User: What chemical problem does this site on a cyanobacterial DUF2294 family protein pose?

Target: MTLSNPDLFNLERQIARTIQDFYDRLLGVSQSQVSCHLSNQILTIVIENSISIPEKLTLTSRESNAVLRWRSQLETAIQSQIRSAIEAKLKVPVLDVLIDTNLQAQRTGLILILESIPTALTNPT

Starting binder: SSSSSAESAADDALLRRVAERHLRDHPDDFEEYRRELEDYVRAHPGPEARAYRRTLRILEEVRA

Model: The site is mostly helical and mixes leucines and a tryptophan with arginines, glutamines and serines. A binder has to shield the oily groups from water while leaving the polar ones with partners or solvent. Ours is a three-helix minibinder of 64 residues, and each round is compared with the template, the best design so far. All structures and binding effects here are computed, not measured.

User: What happens with E7H, L14Y and E36A?

Model: Predicted binding is much weaker. In the template, binder E7 forms a salt bridge with target R25, L14 rests against target A77 and Q81, and E36 only grazes the target. The mutant has no reliable docked position, so a lost charge pair cannot be told apart from a bulky ring or a trimmed glutamate as the cause.

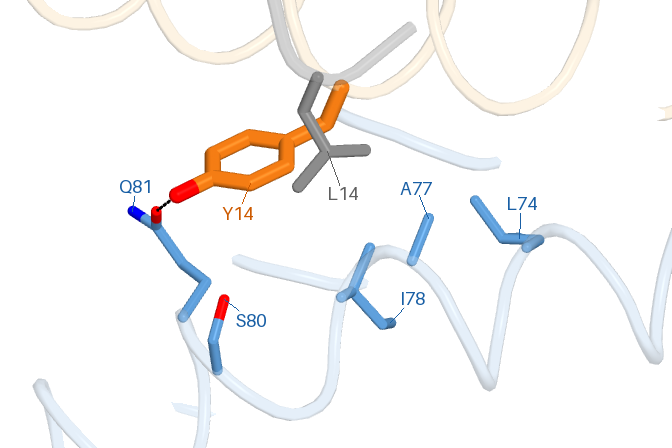
L14Y near target L74, A77, I78 and Q81, with the old side chain gray, the new one orange and the target's residues blue. Throughout, dashed lines are the polar contacts of just the one model drawn; a bond that most other predictions lack is treated as absent in the text.

User: And L15Y, Y40E and L59H together?

Model: These also make predicted binding far weaker. Binder L15 originally meets target L26 and L74, Y40 lies over target I53 and P54, and L59 touches target W70. All three replacements add polarity at hydrophobic contacts, which may be costly, but the modelled complex is too uncertain to single one out.

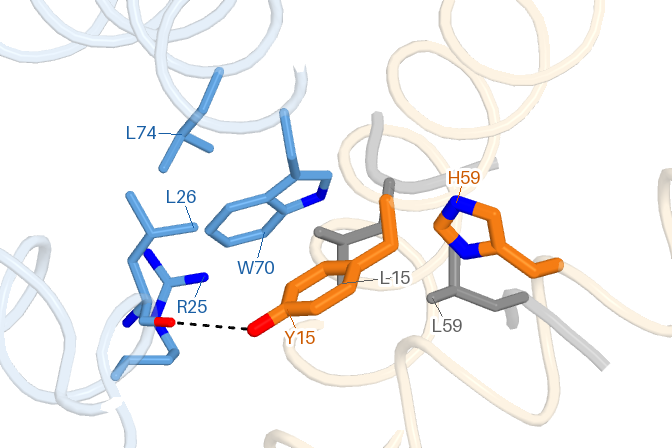
L15Y and L59H with target R25, L26, W70 and L74.

User: What does D29I do in the second helix?

Model: It weakens predicted binding. The binder's aspartate sits against target A66 and forms a salt bridge with target R69. Isoleucine touches both but cannot pair with the arginine's charge, which suggests that nonpolar contact is a poor substitute here.

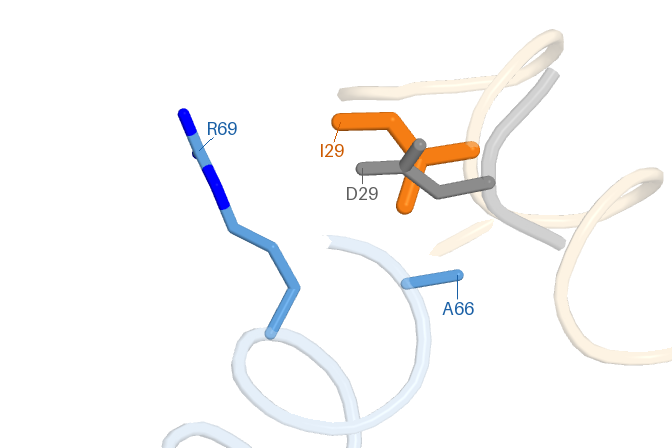
D29I beside target A66 and R69.

User: How about E32D, a turn further along?

Model: Predicted binding stays about the same. Binder E32 hydrogen-bonds to target S64 and leans on target A66, whereas the shorter aspartate loses the bond and hardly reaches the alanine. Binder Y52 gains a hydrogen bond to the backbone of target L27, so the loss may be either cheap or offset. The template keeps E32.

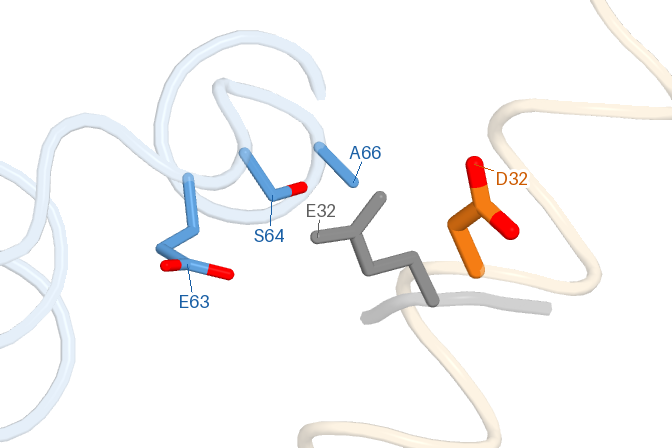
E32D near target E63, S64 and A66.

User: What comes of Y40K?

Model: There is little change in predicted binding. The binder's lysine gives up the tyrosine's contacts with target I53 and P54 for a salt bridge to target E63, while binder H44 comes against target P54 and L57. Binder E32 and Y52 lose their hydrogen bonds to the target. Gains and losses seem to cancel, and Y40 stays.

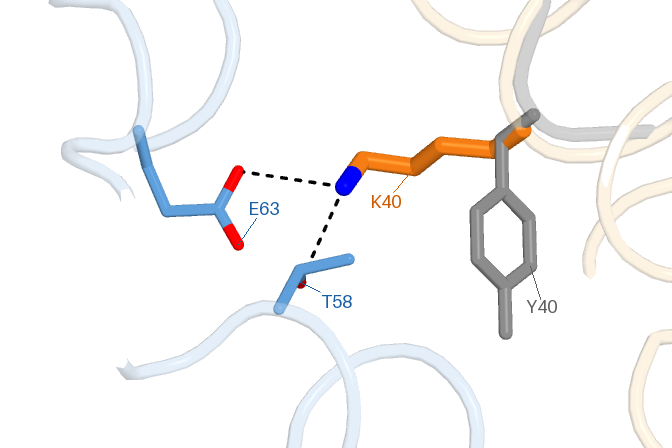
Y40K with target T58 and E63, the old binder overlaid on the new pose.

User: And L15T in the first helix?

Model: Predicted binding is weaker. The binder's leucine reaches target L26 and L74, but threonine contacts target W70 instead. Shorter and carrying a hydroxyl, it probably covers this hydrophobic patch less well.

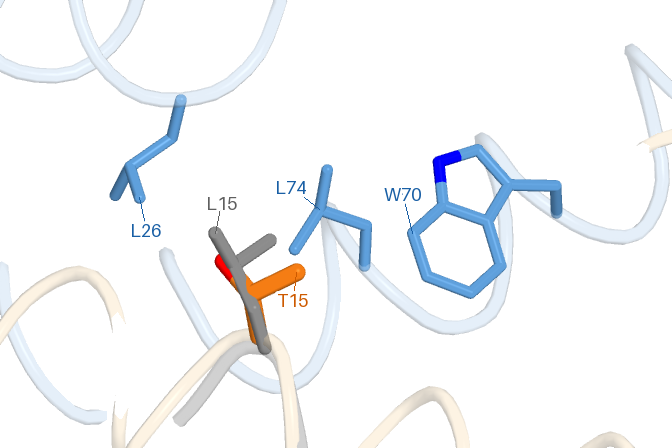
L15T among target L26, W70 and L74.

User: What about V18K, H22Y and H26Y?

Model: The trio leaves predicted binding much weaker. Binder V18 lies against target W70, Q73 and L74, and lysine exchanges the L74 contact for A77. Binder Y22 keeps the histidine's contacts with target R69 and W70 and hydrogen-bonds to the backbone of target A66. Binder Y26, in a loop, stays against R69 and adds a hydrogen bond to it. A charge beside the tryptophan might outweigh those new bonds, though the lysine is not tested alone.

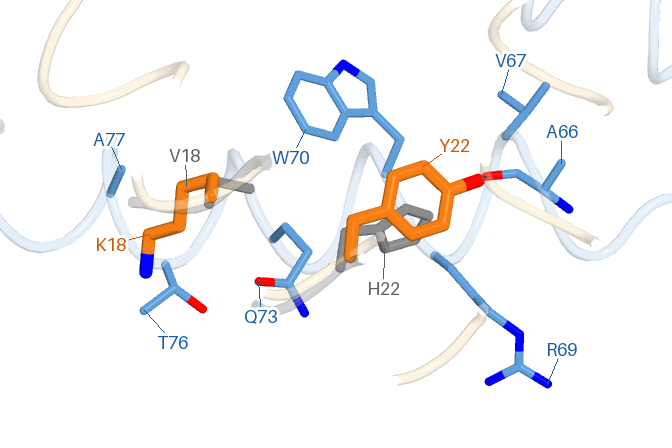
V18K and H22Y with target A66, R69, W70, Q73 and A77.

User: How does D29E compare?

Model: It leaves predicted binding essentially unchanged. The binder's glutamate preserves both the contact with target A66 and the salt bridge to target R69, and also lies along that arginine. Taken with D29I, this suggests that negative charge matters more than length. The template retains D29.

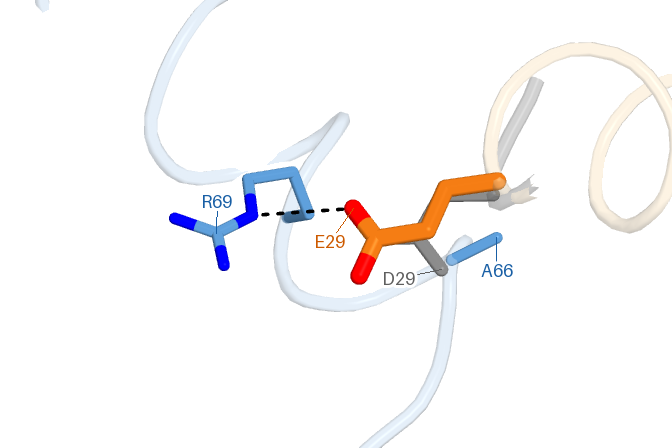
D29E next to target A66 and R69.

User: What is the effect of L14R?

Model: Predicted binding becomes far weaker. Binder L14 nestles against target A77 and Q81, and with arginine no dependable complex emerges. This mutation comes alone, so the position itself is sensitive, plausibly because a long, charged side chain cannot replace a compact, oily one.

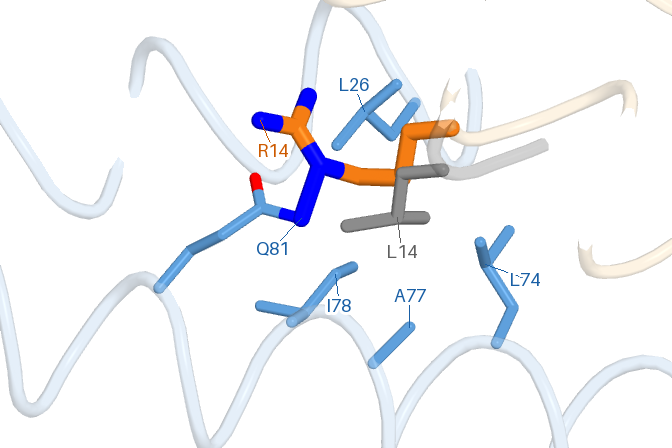
L14R near target L26, L74, A77, I78 and Q81.

User: And H26S in the loop?

Model: It makes no real difference to predicted binding. The binder's histidine leans on target R69, while serine has no lasting contact with the target. That contact appears dispensable, but with nothing gained the template keeps H26.

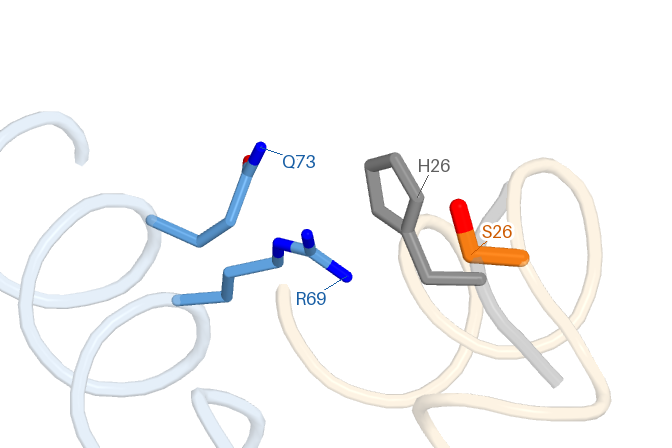
H26S near target R69 and Q73.

User: What if H26S comes with L14A and Y33F?

Model: Then predicted binding is much weaker. Binder A14 only brushes target A77, I78 and Q81, and S26 scarcely meets target R69. Binder F33 still touches target W70, but loses the tyrosine's hydrogen bond to it and the contact with target V67. A new hydrogen bond from binder D11 to target Q81 does not rescue the design. Since H26S alone is neutral, suspicion falls on L14A, Y33F or both.

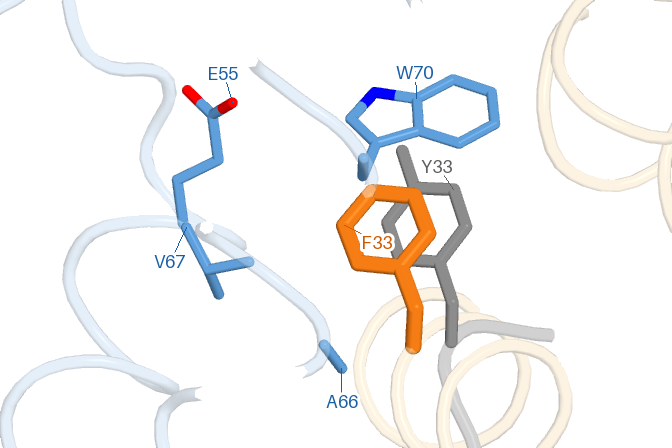
Y33F with target E55, A66, V67 and W70.

User: How do E20R, H22L and Y52D fare?

Model: Predicted binding is stronger, and this design becomes the template. Binder position 20 has no persistent target contact before or after. Binder L22 meets target R69 and W70 as histidine did, perhaps offering the tryptophan a better nonpolar partner. Binder D52 keeps the contact with target P54, but loses those with target G28 and S52, including a backbone hydrogen bond.

Nearby, binder L15 takes up contact with target W70 as A19 and L59 let go, Y33 moves from target V67 to E55, and A51 reaches target L27. No single mutation can be credited.

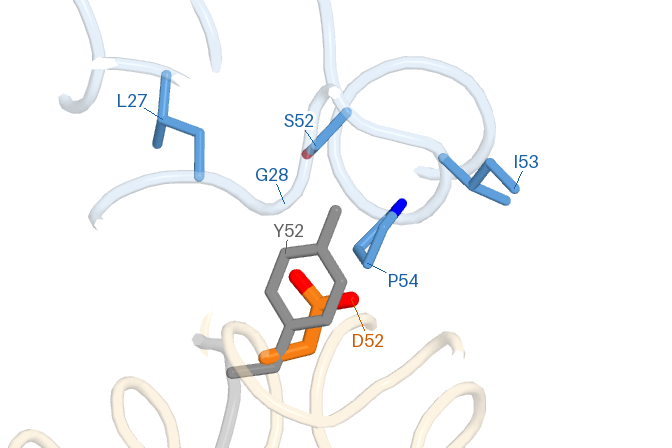
Y52D near target L27, G28, S52, I53 and P54.

User: What does A51T do to this template?

Model: Predicted binding holds roughly level. In the binder's third helix, alanine touches target L27, and threonine extends that contact to target G28. There seems to be room for a slightly larger residue but little reward, so A51 remains.

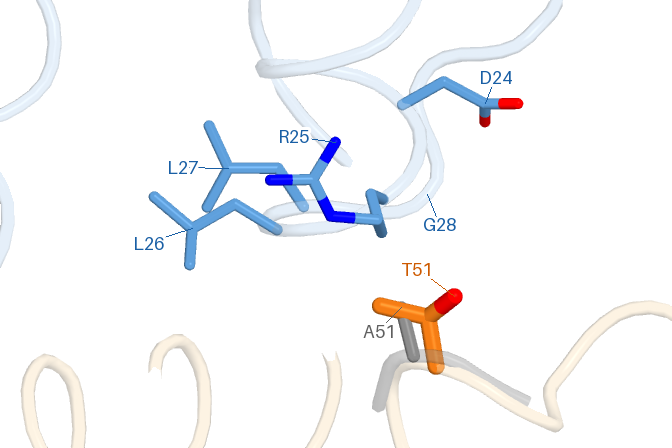
A51T beside target R25, L26, L27 and G28.

User: And D25E?

Model: Again, predicted binding hardly moves. Binder D25 just skims target Q73, and the longer glutamate hydrogen-bonds to it. Such a bond may do little more than replace bonds to water. The mutation is not carried forward.

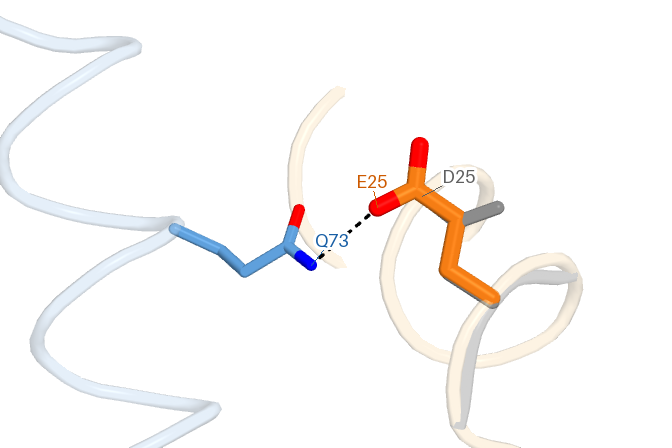
D25E and target Q73.

User: What follows from D11Y, L15S and D52I?

Model: Far weaker predicted binding. Binder D11 forms a salt bridge with target R25 and touches target L26, whereas tyrosine lies against target L27 and G28. Binder S15 loses the leucine's contact with L26 and only grazes target W70, while I52 adds target L57 to its P54 contact. The binder settles differently, breaking its E7 bridge to R25 and pulling its L22 off W70. L15S is a plausible contributor given L15T, but it is not isolated.

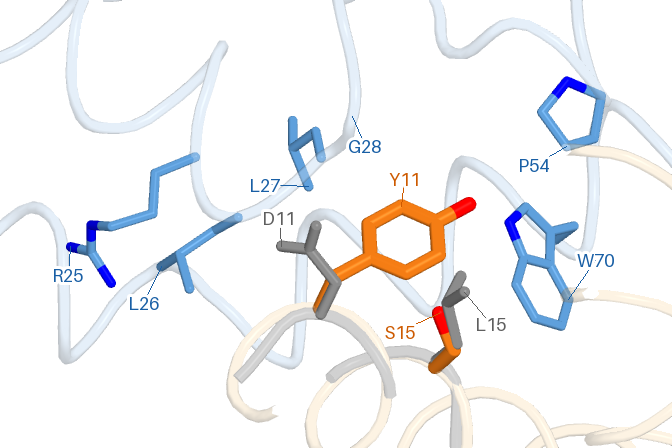
D11Y and L15S with target R25, L26, L27, G28 and W70, the old binder superimposed on the new pose.

User: What about V18A?

Model: It makes predicted binding stronger and joins the template. The binder's alanine touches target W70, Q73 and L74, just as valine did. Binder L14 gains contact with target F22, while Y33 loses its hydrogen bond to W70. The contacts do not fully explain the gain. Alanine favors helices and may let this one sit closer, which would also fit the poor result of the design containing V18K.

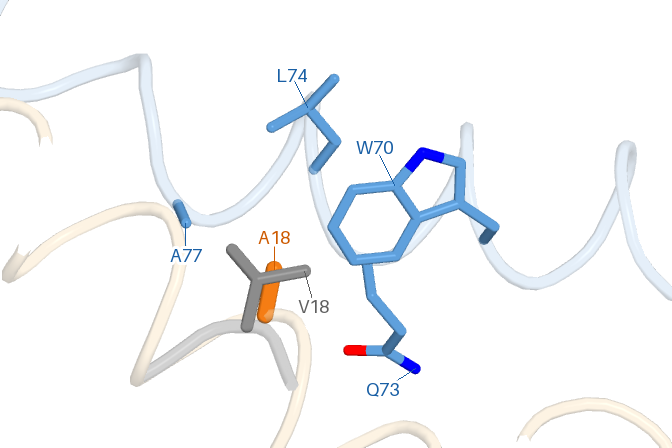
V18A against target W70, Q73, L74 and A77.

User: And A10V, D11V and R17E?

Model: Predicted binding is about the same. Binder V10 meets target Q81 more fully than alanine did. Binder V11 stays on target L26 and replaces the salt bridge to target R25 with nonpolar contact, while E17 touches target A77 without the arginine's backbone hydrogen bond. Binder L22 gains target Q73, but L14 slips off target L26 and A77. These changes may offset each other, and the template stands.

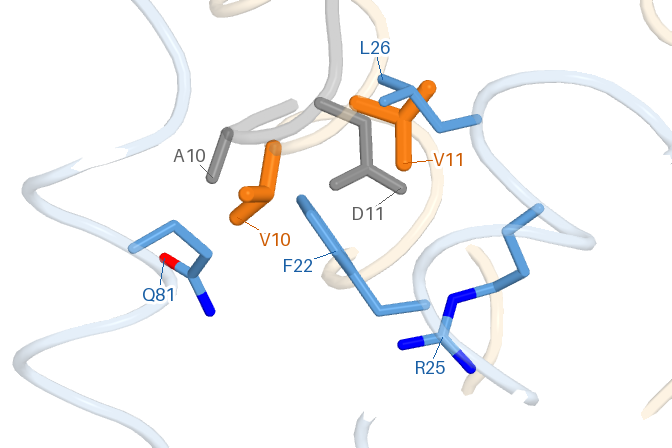
D11V and A10V with target F22, R25, L26 and Q81.

User: Which design is best overall?

Model: The one carrying V18A, E20R, H22L and Y52D, whose predicted binding is much stronger than the start's, with a confidently modelled interface.

Final binder: SSSSSAESAADDALLRRAARRLLRDHPDDFEEYRRELEDYVRAHPGPEARADRRTLRILEEVRA

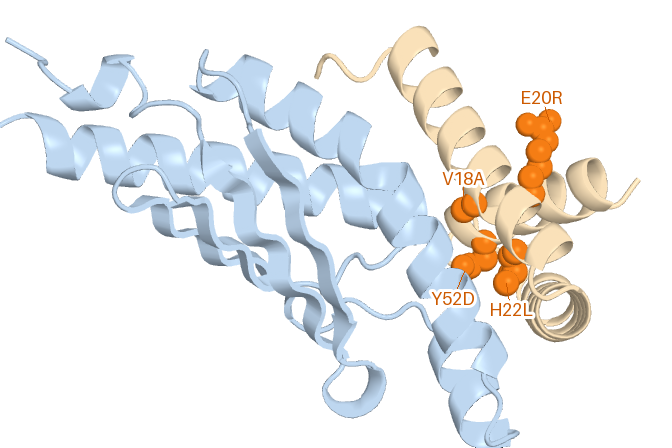
The whole final complex, with the target pale blue, the binder pale orange and the side chains that differ from the start as orange spheres.

User: So what does this target want from a binder?

Model: The predictions favor a nonpolar face on the first helix. Binder L14 covers target F22, L26, A77, I78 and Q81, binder L15 covers target L26 and W70, and a small alanine at 18 fits against target W70, Q73 and L74. Binder L22, Y33, T55 and L59 also surround the tryptophan, though none is tested alone. At the edge, the predictions favor an acid at binder position 29, either aspartate or glutamate, to pair with target R69.

Binder positions 25, 26, 32, 40 and 51 tolerate the single substitutions tried, and an added hydrogen bond is no guarantee of stronger predicted binding. The changes to avoid are arginine at 14, a small polar residue at 15 and loss of the charge at 29, with bulk or charge at 18 also suspect.